# Nanobody mutations at the interface with a Pseudomonas DUF2300 protein

An aspartate near the end of a helix marks this site on the target, a DUF2300 domain-containing protein from Pseudomonas. The site also includes the loop after that helix, a second helix bearing arginines and a tyrosine, and a C-terminal segment.

Target sequence: MSRPLTWLVLCFLPLLATAEEAPLRLAWKTAGGYELVQLNTTQVLSREPLPADLQTPLGSLWKLFVYAWLVDTDQQEPAYDCHGQDHEEVYCCTPGGNIARDAALVRSCGLYFDPKRLSLDAGRWRDYWQARQAPAWLQSLDHLQPQTRVPVAQLLEALRTLPAQDAARR

Starting nanobody (VHH) sequence: DVQLVESGGGVVQPGGSLRLSCVASGYTSSLFLMGWYRQAPGKEREKVAHIFSSGSTDYADSAKGRFTISRDESKNTVYLQMNSLRPEDTAAYYCRANSVDPFLYYWGQGTLVTVSS

This is the structural model for those sequences.
Amino acid sequence: MSRPLTWLVLCFLPLLATAEEAPLRLAWKTAGGYELVQLNTTQVLSREPLPADLQTPLGSLWKLFVYAWLVDTDQQEPAYDCHGQDHEEVYCCTPGGNIARDAALVRSCGLYFDPKRLSLDAGRWRDYWQARQAPAWLQSLDHLQPQTRVPVAQLLEALRTLPAQDAARR
Amino acid sequence: DVQLVESGGGVVQPGGSLRLSCVASGYTSSLFLMGWYRQAPGKEREKVAHIFSSGSTDYADSAKGRFTISRDESKNTVYLQMNSLRPEDTAAYYCRANSVDPFLYYWGQGTLVTVSS
Repeated sequence: MSRPLTWLVLCFLPLLATAEEAPLRLAWKTAGGYELVQLNTTQVLSREPLPADLQTPLGSLWKLFVYAWLVDTDQQEPAYDCHGQDHEEVYCCTPGGNIARDAALVRSCGLYFDPKRLSLDAGRWRDYWQARQAPAWLQSLDHLQPQTRVPVAQLLEALRTLPAQDAARR
Repeated sequence: DVQLVESGGGVVQPGGSLRLSCVASGYTSSLFLMGWYRQAPGKEREKVAHIFSSGSTDYADSAKGRFTISRDESKNTVYLQMNSLRPEDTAAYYCRANSVDPFLYYWGQGTLVTVSS
């Protein structure tokens, strides 16, 4: 008699463990610090201080940090010329055309911001971000890739310290 | 209030040399980058040279091999040594300094360099 109940419990546990829900997670700065909120389509499931060890892929945000460096150090890099030889040019321009810095950021043209194309110096990159007390992952060109996982708290702080240079748009 | 005061401009013959100086004062945050820009009549202002607080330097192509940016040990004065001057180097030369505060930078009033025979 006890064996049939034991088997039923084990069968239900595996099935229940495979039921998955993927709540949306949002993080932002509040007056009291960084906060993590989890929610589904109908309600807030939890609200807590942002865990220091929660990580996220860097994604397209790596281009924003390169852009900030280009603007703040007043670089004079050439436009990117499209030649039809790279699949990623779909985000940039048609073959025979080119794209400049600001348009490249808006379109998320990664080829424009490639550290090798821009001849970014690893020492100057480190010195720039170190002076701004940036996290170690931002001080290295090697970690400047979409798949690089970074602490969410550090990412939000790095983003918050970038200037809102859009005073003319207010 | 931050001030950048340039000096050392003047009139020089082609092939001559000049040394520009820029003294920074009144800043409350550290300066991580200082540099020289120039503006010729009818043209846009262009970068000539940068020097980072680490001592690393960066030059425009037109300046490479002829101009040298340097900084004294106090870190409040930056120099531009200009050698083998050409008429095309005639411009107003401006000092710029970037604060460690993001996107906060300052300009000097400029010093005139004239290269003519």

All structures and outcomes here are predicted rather than measured, and real binding may differ. Residues are numbered sequentially along each chain, not by an antibody scheme. Each step mutates the incumbent, the best binder so far.

## CDR2 and CDR3 against the charged helices

Step 1 introduces F52Y, T57S and N98S, after which the target is predicted to be bound about as well as by the incumbent. In CDR2, Y52 still rests against target R124, and its hydroxyl allows a new hydrogen bond to target Q75, while S57 keeps a backbone bond to R124. In CDR3, the shorter S98 gives up the asparagine's hydrogen bonds to the side chain and backbone of target D72. Gain and loss may cancel, and the starting design stays.

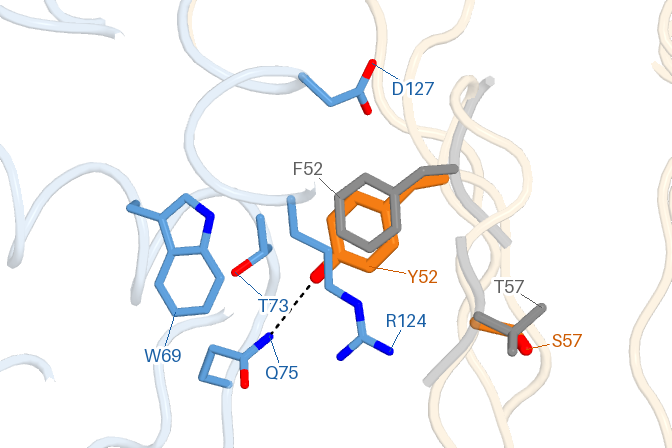
F52Y and T57S near target Q75 and R124, with old side chains in gray, new ones in orange and target residues in blue. Here and below, any dashes link polar atoms that lie close in one sampled model; the text counts only contacts that most of the models share.

Step 2 pairs F52D with F103W, and the modelled grip on the target loosens. In the incumbent, F52 lies against target R124, and F103 of CDR3 nestles among target A68, V71, D72, P163 and Q165. The variant cannot be placed reliably. Aspartate may be a poor substitute for a ring despite the nearby positive charge, or tryptophan may be too bulky.

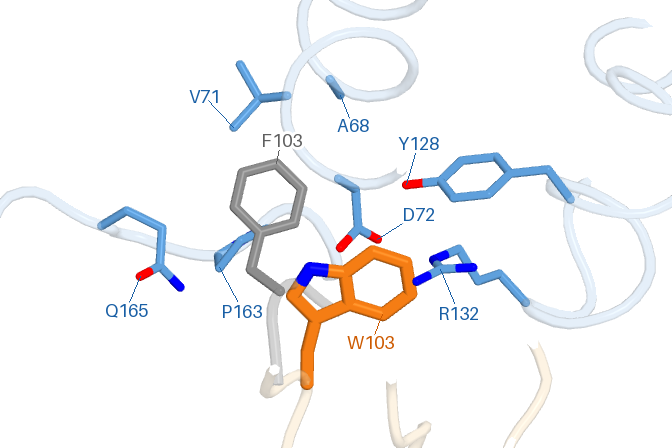
F103W laid onto the incumbent's pose, near target V71, D72, P163 and Q165.

Step 3 makes N98D alone, and the prediction is poorer binding. Binder N98 hydrogen-bonds to target D72. Aspartate has nearly the same shape but lacks the amide donor and brings a negative charge. No dependable pose emerges, though repulsion between the carboxylates is a reasonable inference.

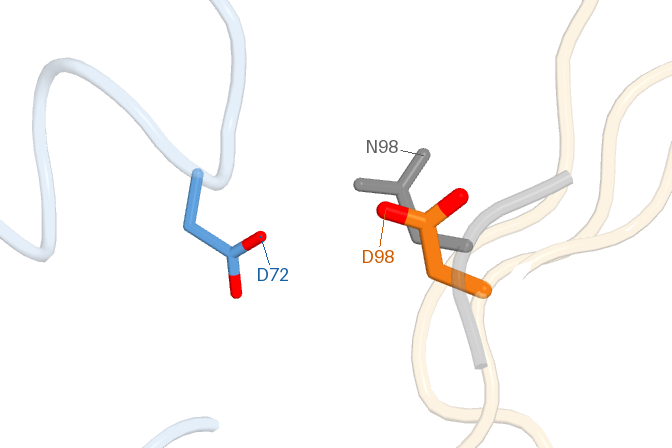
N98D beside target D72.

Step 4 combines S54Y and N98Y, and computed affinity turns out lower. Both mutations put large rings in place of small hydrogen-bonding groups, S54 facing target D127 and N98 facing target D72. Crowding is plausible at either site, but the variant's placement is too uncertain to tell.

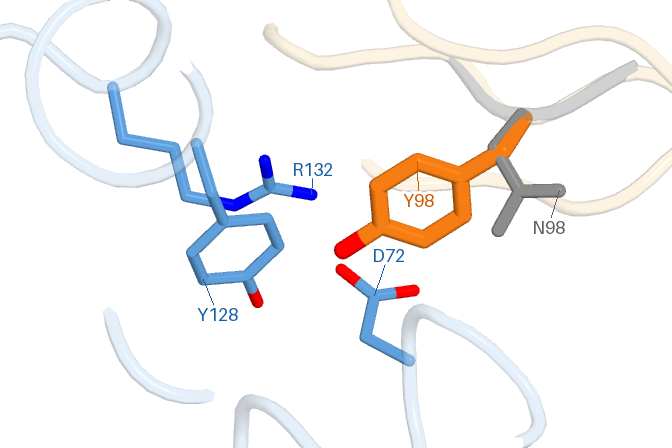
N98Y superimposed on the incumbent's pose, with target D72, Y128 and R132.

Step 5 makes T57L, and predicted affinity probably stays level with the incumbent's. Binder position 57 bonds to target R124 through its backbone, which may be why threonine, serine and leucine all preserve the contact. Binder F32 also picks up packing on target T73, without evident benefit. The mutation is not retained.

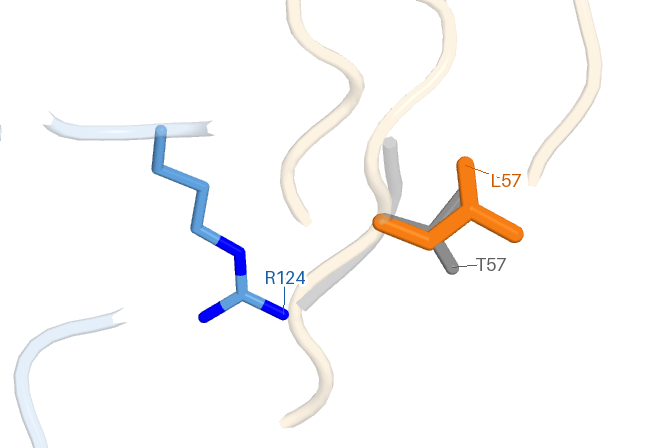
T57L beside target R124.

## CDR1 and the nonpolar contacts of the other loops

Step 6 introduces F32W and F52E, and the target is expected to be bound less well than by the incumbent. Binder F32, in CDR1, sits against target Y128 and A131, where an indole may fit poorly. Glutamate, like aspartate earlier, removes the binder ring that covers target R124. With no trustworthy pose, neither mutation can be singled out.

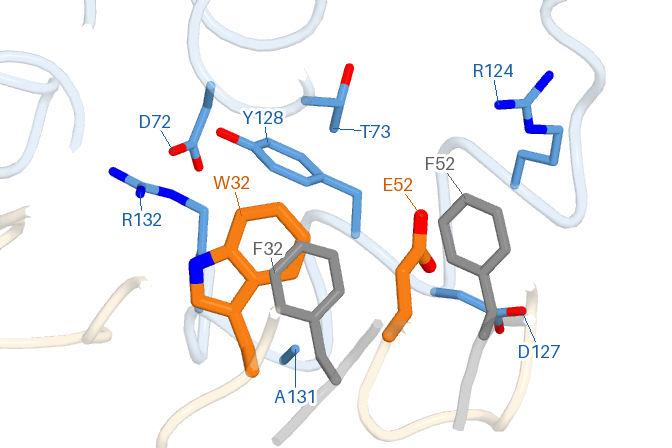
F32W and F52E near target R124, Y128 and A131.

Step 7 combines F32Y, T57S and N98D, and the variant's predicted hold weakens. Tyrosine adds a hydroxyl to the ring beside target Y128, and serine trims a side chain near target R124, but the new contacts are unresolved. N98D, opposite target D72, is unfavorable alone and could account for the result, so little follows about its companions.

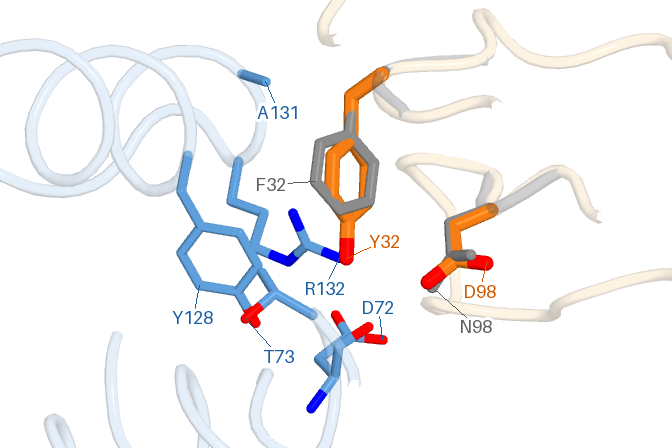
F32Y and N98D laid onto the incumbent's pose, near target D72, Y128 and A131.

Step 8 pairs V100I with F103L, and the computed verdict is poorer binding. Binder V100 only grazes target A131 and R132, whereas F103 fills the patch around target V71 and P163. Both positions remain hydrophobic, yet the model finds no convincing arrangement, which suggests that nonpolar character alone is insufficient.

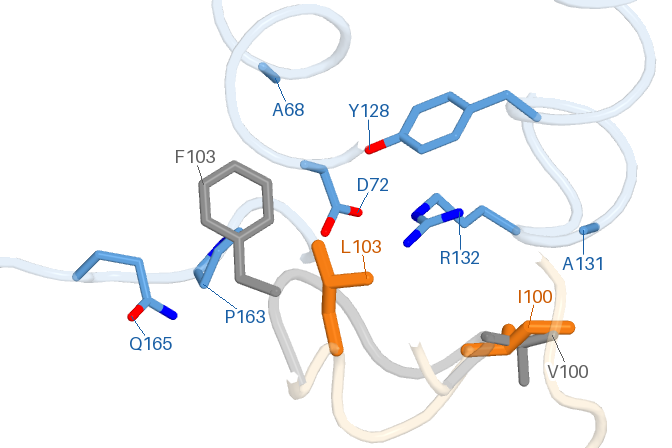
V100I and F103L overlaid on the incumbent's pose, with target A131, R132 and P163.

Step 9 makes L33I and S56M, and predicted affinity comes out lower. Isoleucine moves the branch point of the binder side chain touching target T73, and methionine removes the hydroxyl of a serine bonded to target R124. Losing that bond may matter, but without a reliable complex the cause stays open.

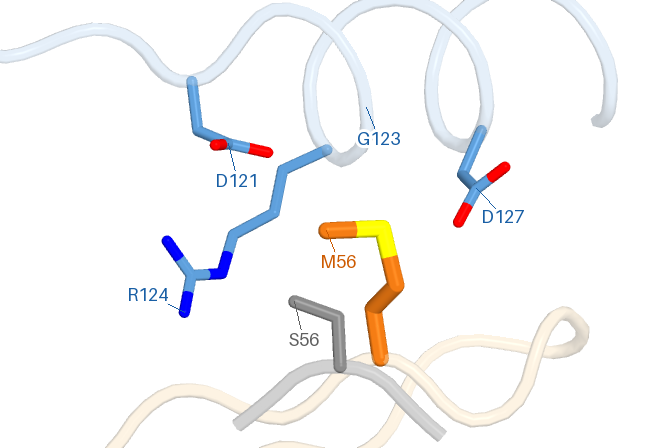
S56M near target G123, R124 and D127.

Step 10 introduces L33D and P102V, and modelled affinity probably sinks below the incumbent's. A charge replaces the leucine lying against target T73, and CDR3 loses a rigid proline that meets target P163. The cost of burying a carboxylate or loosening the loop could be responsible, although the pose is undetermined. The starting design remains the incumbent.

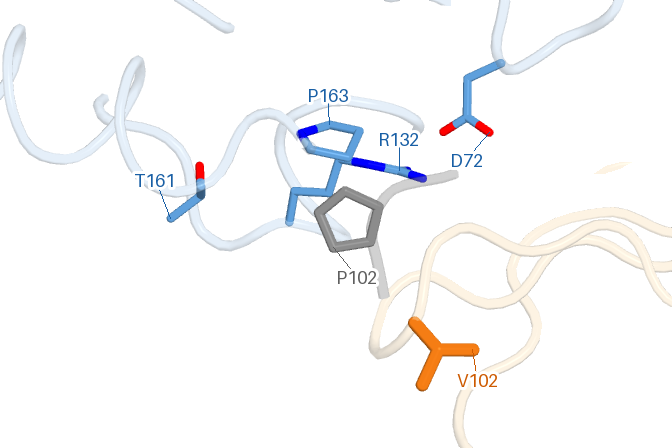
P102V laid onto the incumbent's pose, near target T161 and P163.

Step 11 pairs F32Y with F103P, and the target is predicted to be bound far better than by the incumbent. Binder Y32 keeps its contacts with target Y128 and A131, extends to R132 and hydrogen-bonds to D72. Binder P103 leaves the phenylalanine's patch, lies against target T161 and forms a backbone-to-backbone hydrogen bond with target A164.

The whole pose shifts. Framework K47 now bonds to the backbone of target T73 and D74, while binder L33 and P102 lose their packing and N98 loses its bond to the backbone of target D72. Proline may shape CDR3 for main-chain pairing while tyrosine links the two helices, but their contributions cannot be separated. Both mutations are carried forward.

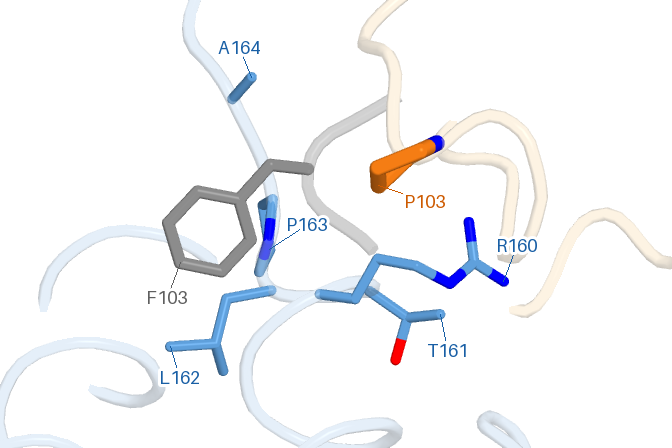
F103P near target T161, P163 and A164, with the old binder laid onto the new pose.

## CDR3 along the C-terminal segment

Step 12 makes Y105W, and the computed grip slackens. In the incumbent, Y105 hydrogen-bonds to target D72 and lies against D72 and P163. Tryptophan keeps a bond to D72 and spreads over target V71, A164, Q165, D166 and R169, while binder Y32 gains a bond to target R132. However, the salt bridges from binder R96 to target D74 and from binder D101 to target R160 disappear, and R96 approaches the like-charged target R169. These costs may outweigh both the wider packing and the relief of a repulsion between binder D101 and target E157. The mutation is dropped.

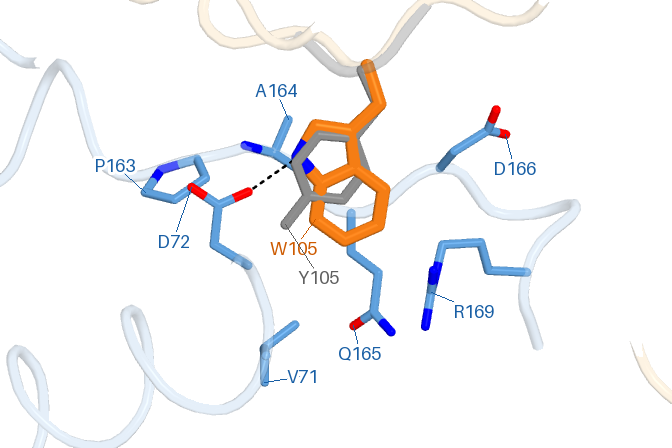
Y105W among target D72, A164, Q165, D166 and R169.

Step 13 makes Y105F, and the predicted result is improved binding. Without its hydroxyl, the ring leaves target D72 and settles along target A164, Q165 and D166, while its backbone pairs with those of Q165 and A167. Binder P103 adds a main-chain bond to target Q165, binder L104 reaches target R170, and binder D101 no longer sits near target E157. Since tryptophan covers similar residues without benefit, the backbone pairing is the likelier explanation. F105 joins the incumbent.

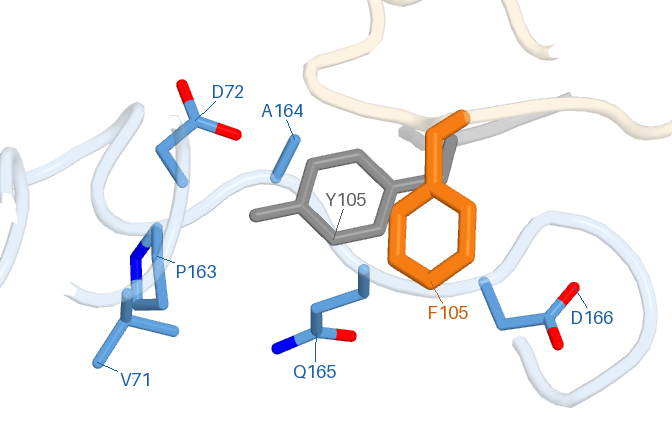
Y105F near target D72, A164, Q165 and D166.

## The CDR2 tip and contacts across the site

Step 14 combines L33I, S53A and S56Q, and modelled affinity turns out higher. Binder L33 only brushes target D72, whereas I33 packs against target T73. The longer Q56 makes a hydrogen bond to target D127, which serine scarcely reaches, and A53 stays as marginal to target A131 as its predecessor. Meanwhile, binder S54 loses its bond to D127, and binder F52 leaves target R124 and Y128.

The new contacts apparently outweigh these losses, though no single mutation can be credited. L33I also appears in step 9, with a different companion, a different incumbent and the opposite outcome. All three mutations are kept.

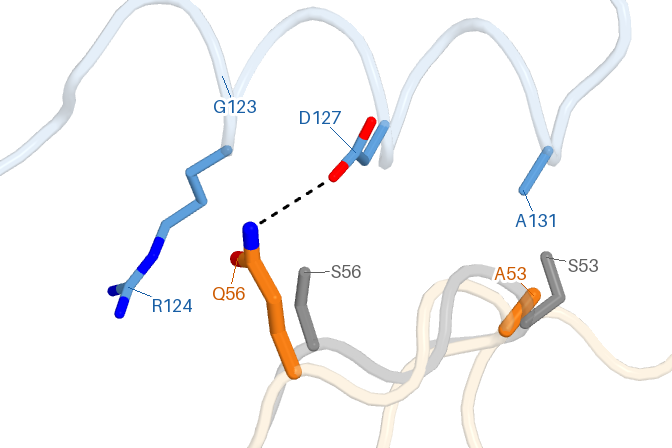
S56Q and S53A near target R124, D127 and A131.

Step 15 introduces S54G and F105N, and predicted affinity probably falls far below the incumbent's. Binder S54 rests on target D127, whereas glycine makes no lasting contact. N105 hydrogen-bonds to target D166 and keeps the backbone bond to A167, but the ring's packing is gone, as are the main-chain bonds from binder positions 103 and 105 to target Q165. New contacts from binder I33 to target Y128 and from binder R96 to the backbone of target D72 do not compensate. The ring may hold CDR3 in register, although added flexibility in CDR2 could also contribute. Neither mutation is kept.

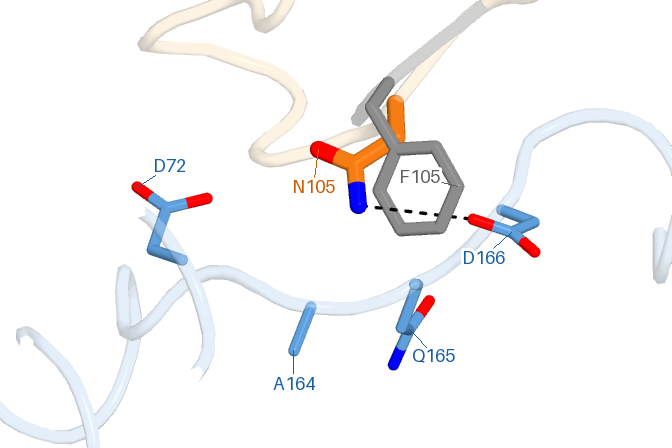
F105N beside target A164, Q165 and D166.

## The interface as a whole

The best design comes from step 14. It carries F32Y, L33I, S53A, S56Q, F103P and Y105F, has a confidently modelled interface, and is predicted to bind far better than the start.

Final sequence: DVQLVESGGGVVQPGGSLRLSCVASGYTSSLYIMGWYRQAPGKEREKVAHIFASGQTDYADSAKGRFTISRDESKNTVYLQMNSLRPEDTAAYYCRANSVDPPLFYWGQGTLVTVSS

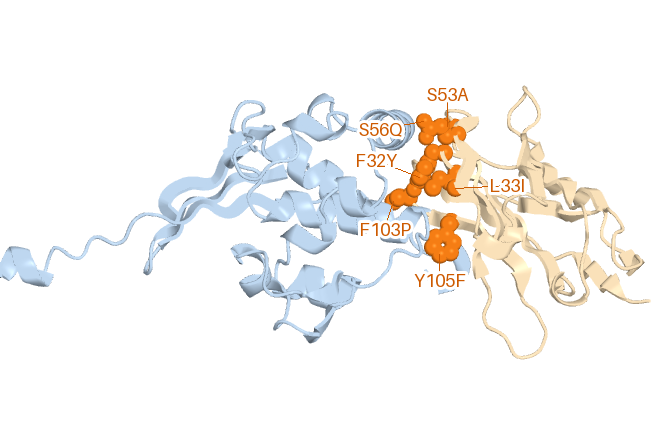
The final complex, with the target in pale blue, the binder in pale orange and side chains that differ from the start as orange spheres.

The predictions favor a CDR3 that pairs its backbone with target Q165 and A167, using proline at binder position 103 and phenylalanine at 105. The phenylalanine is the only gain isolated by a single mutation. Around target D72 to Q75, the favored design offers hydrogen bonds from Y32, Y37, K47, H50, D58 and N98, with nonpolar I33 and F52 against target T73. On the second helix, binder Y32 covers target Y128, A131 and R132, while a small S54 and a longer polar Q56 meet target D127. Position 57 appears tolerant, at least in the starting pose.

The predictions disfavor aspartate at binder position 98, opposite target D72, and tryptophan at 105. Acids at 33 or 52, and asparagine at 105 with glycine at 54, also fare poorly, though they are tested only in combination. Overall, the models favor neutral hydrogen-bond donors facing D72 and a CDR3 shaped to lie along the target's backbone.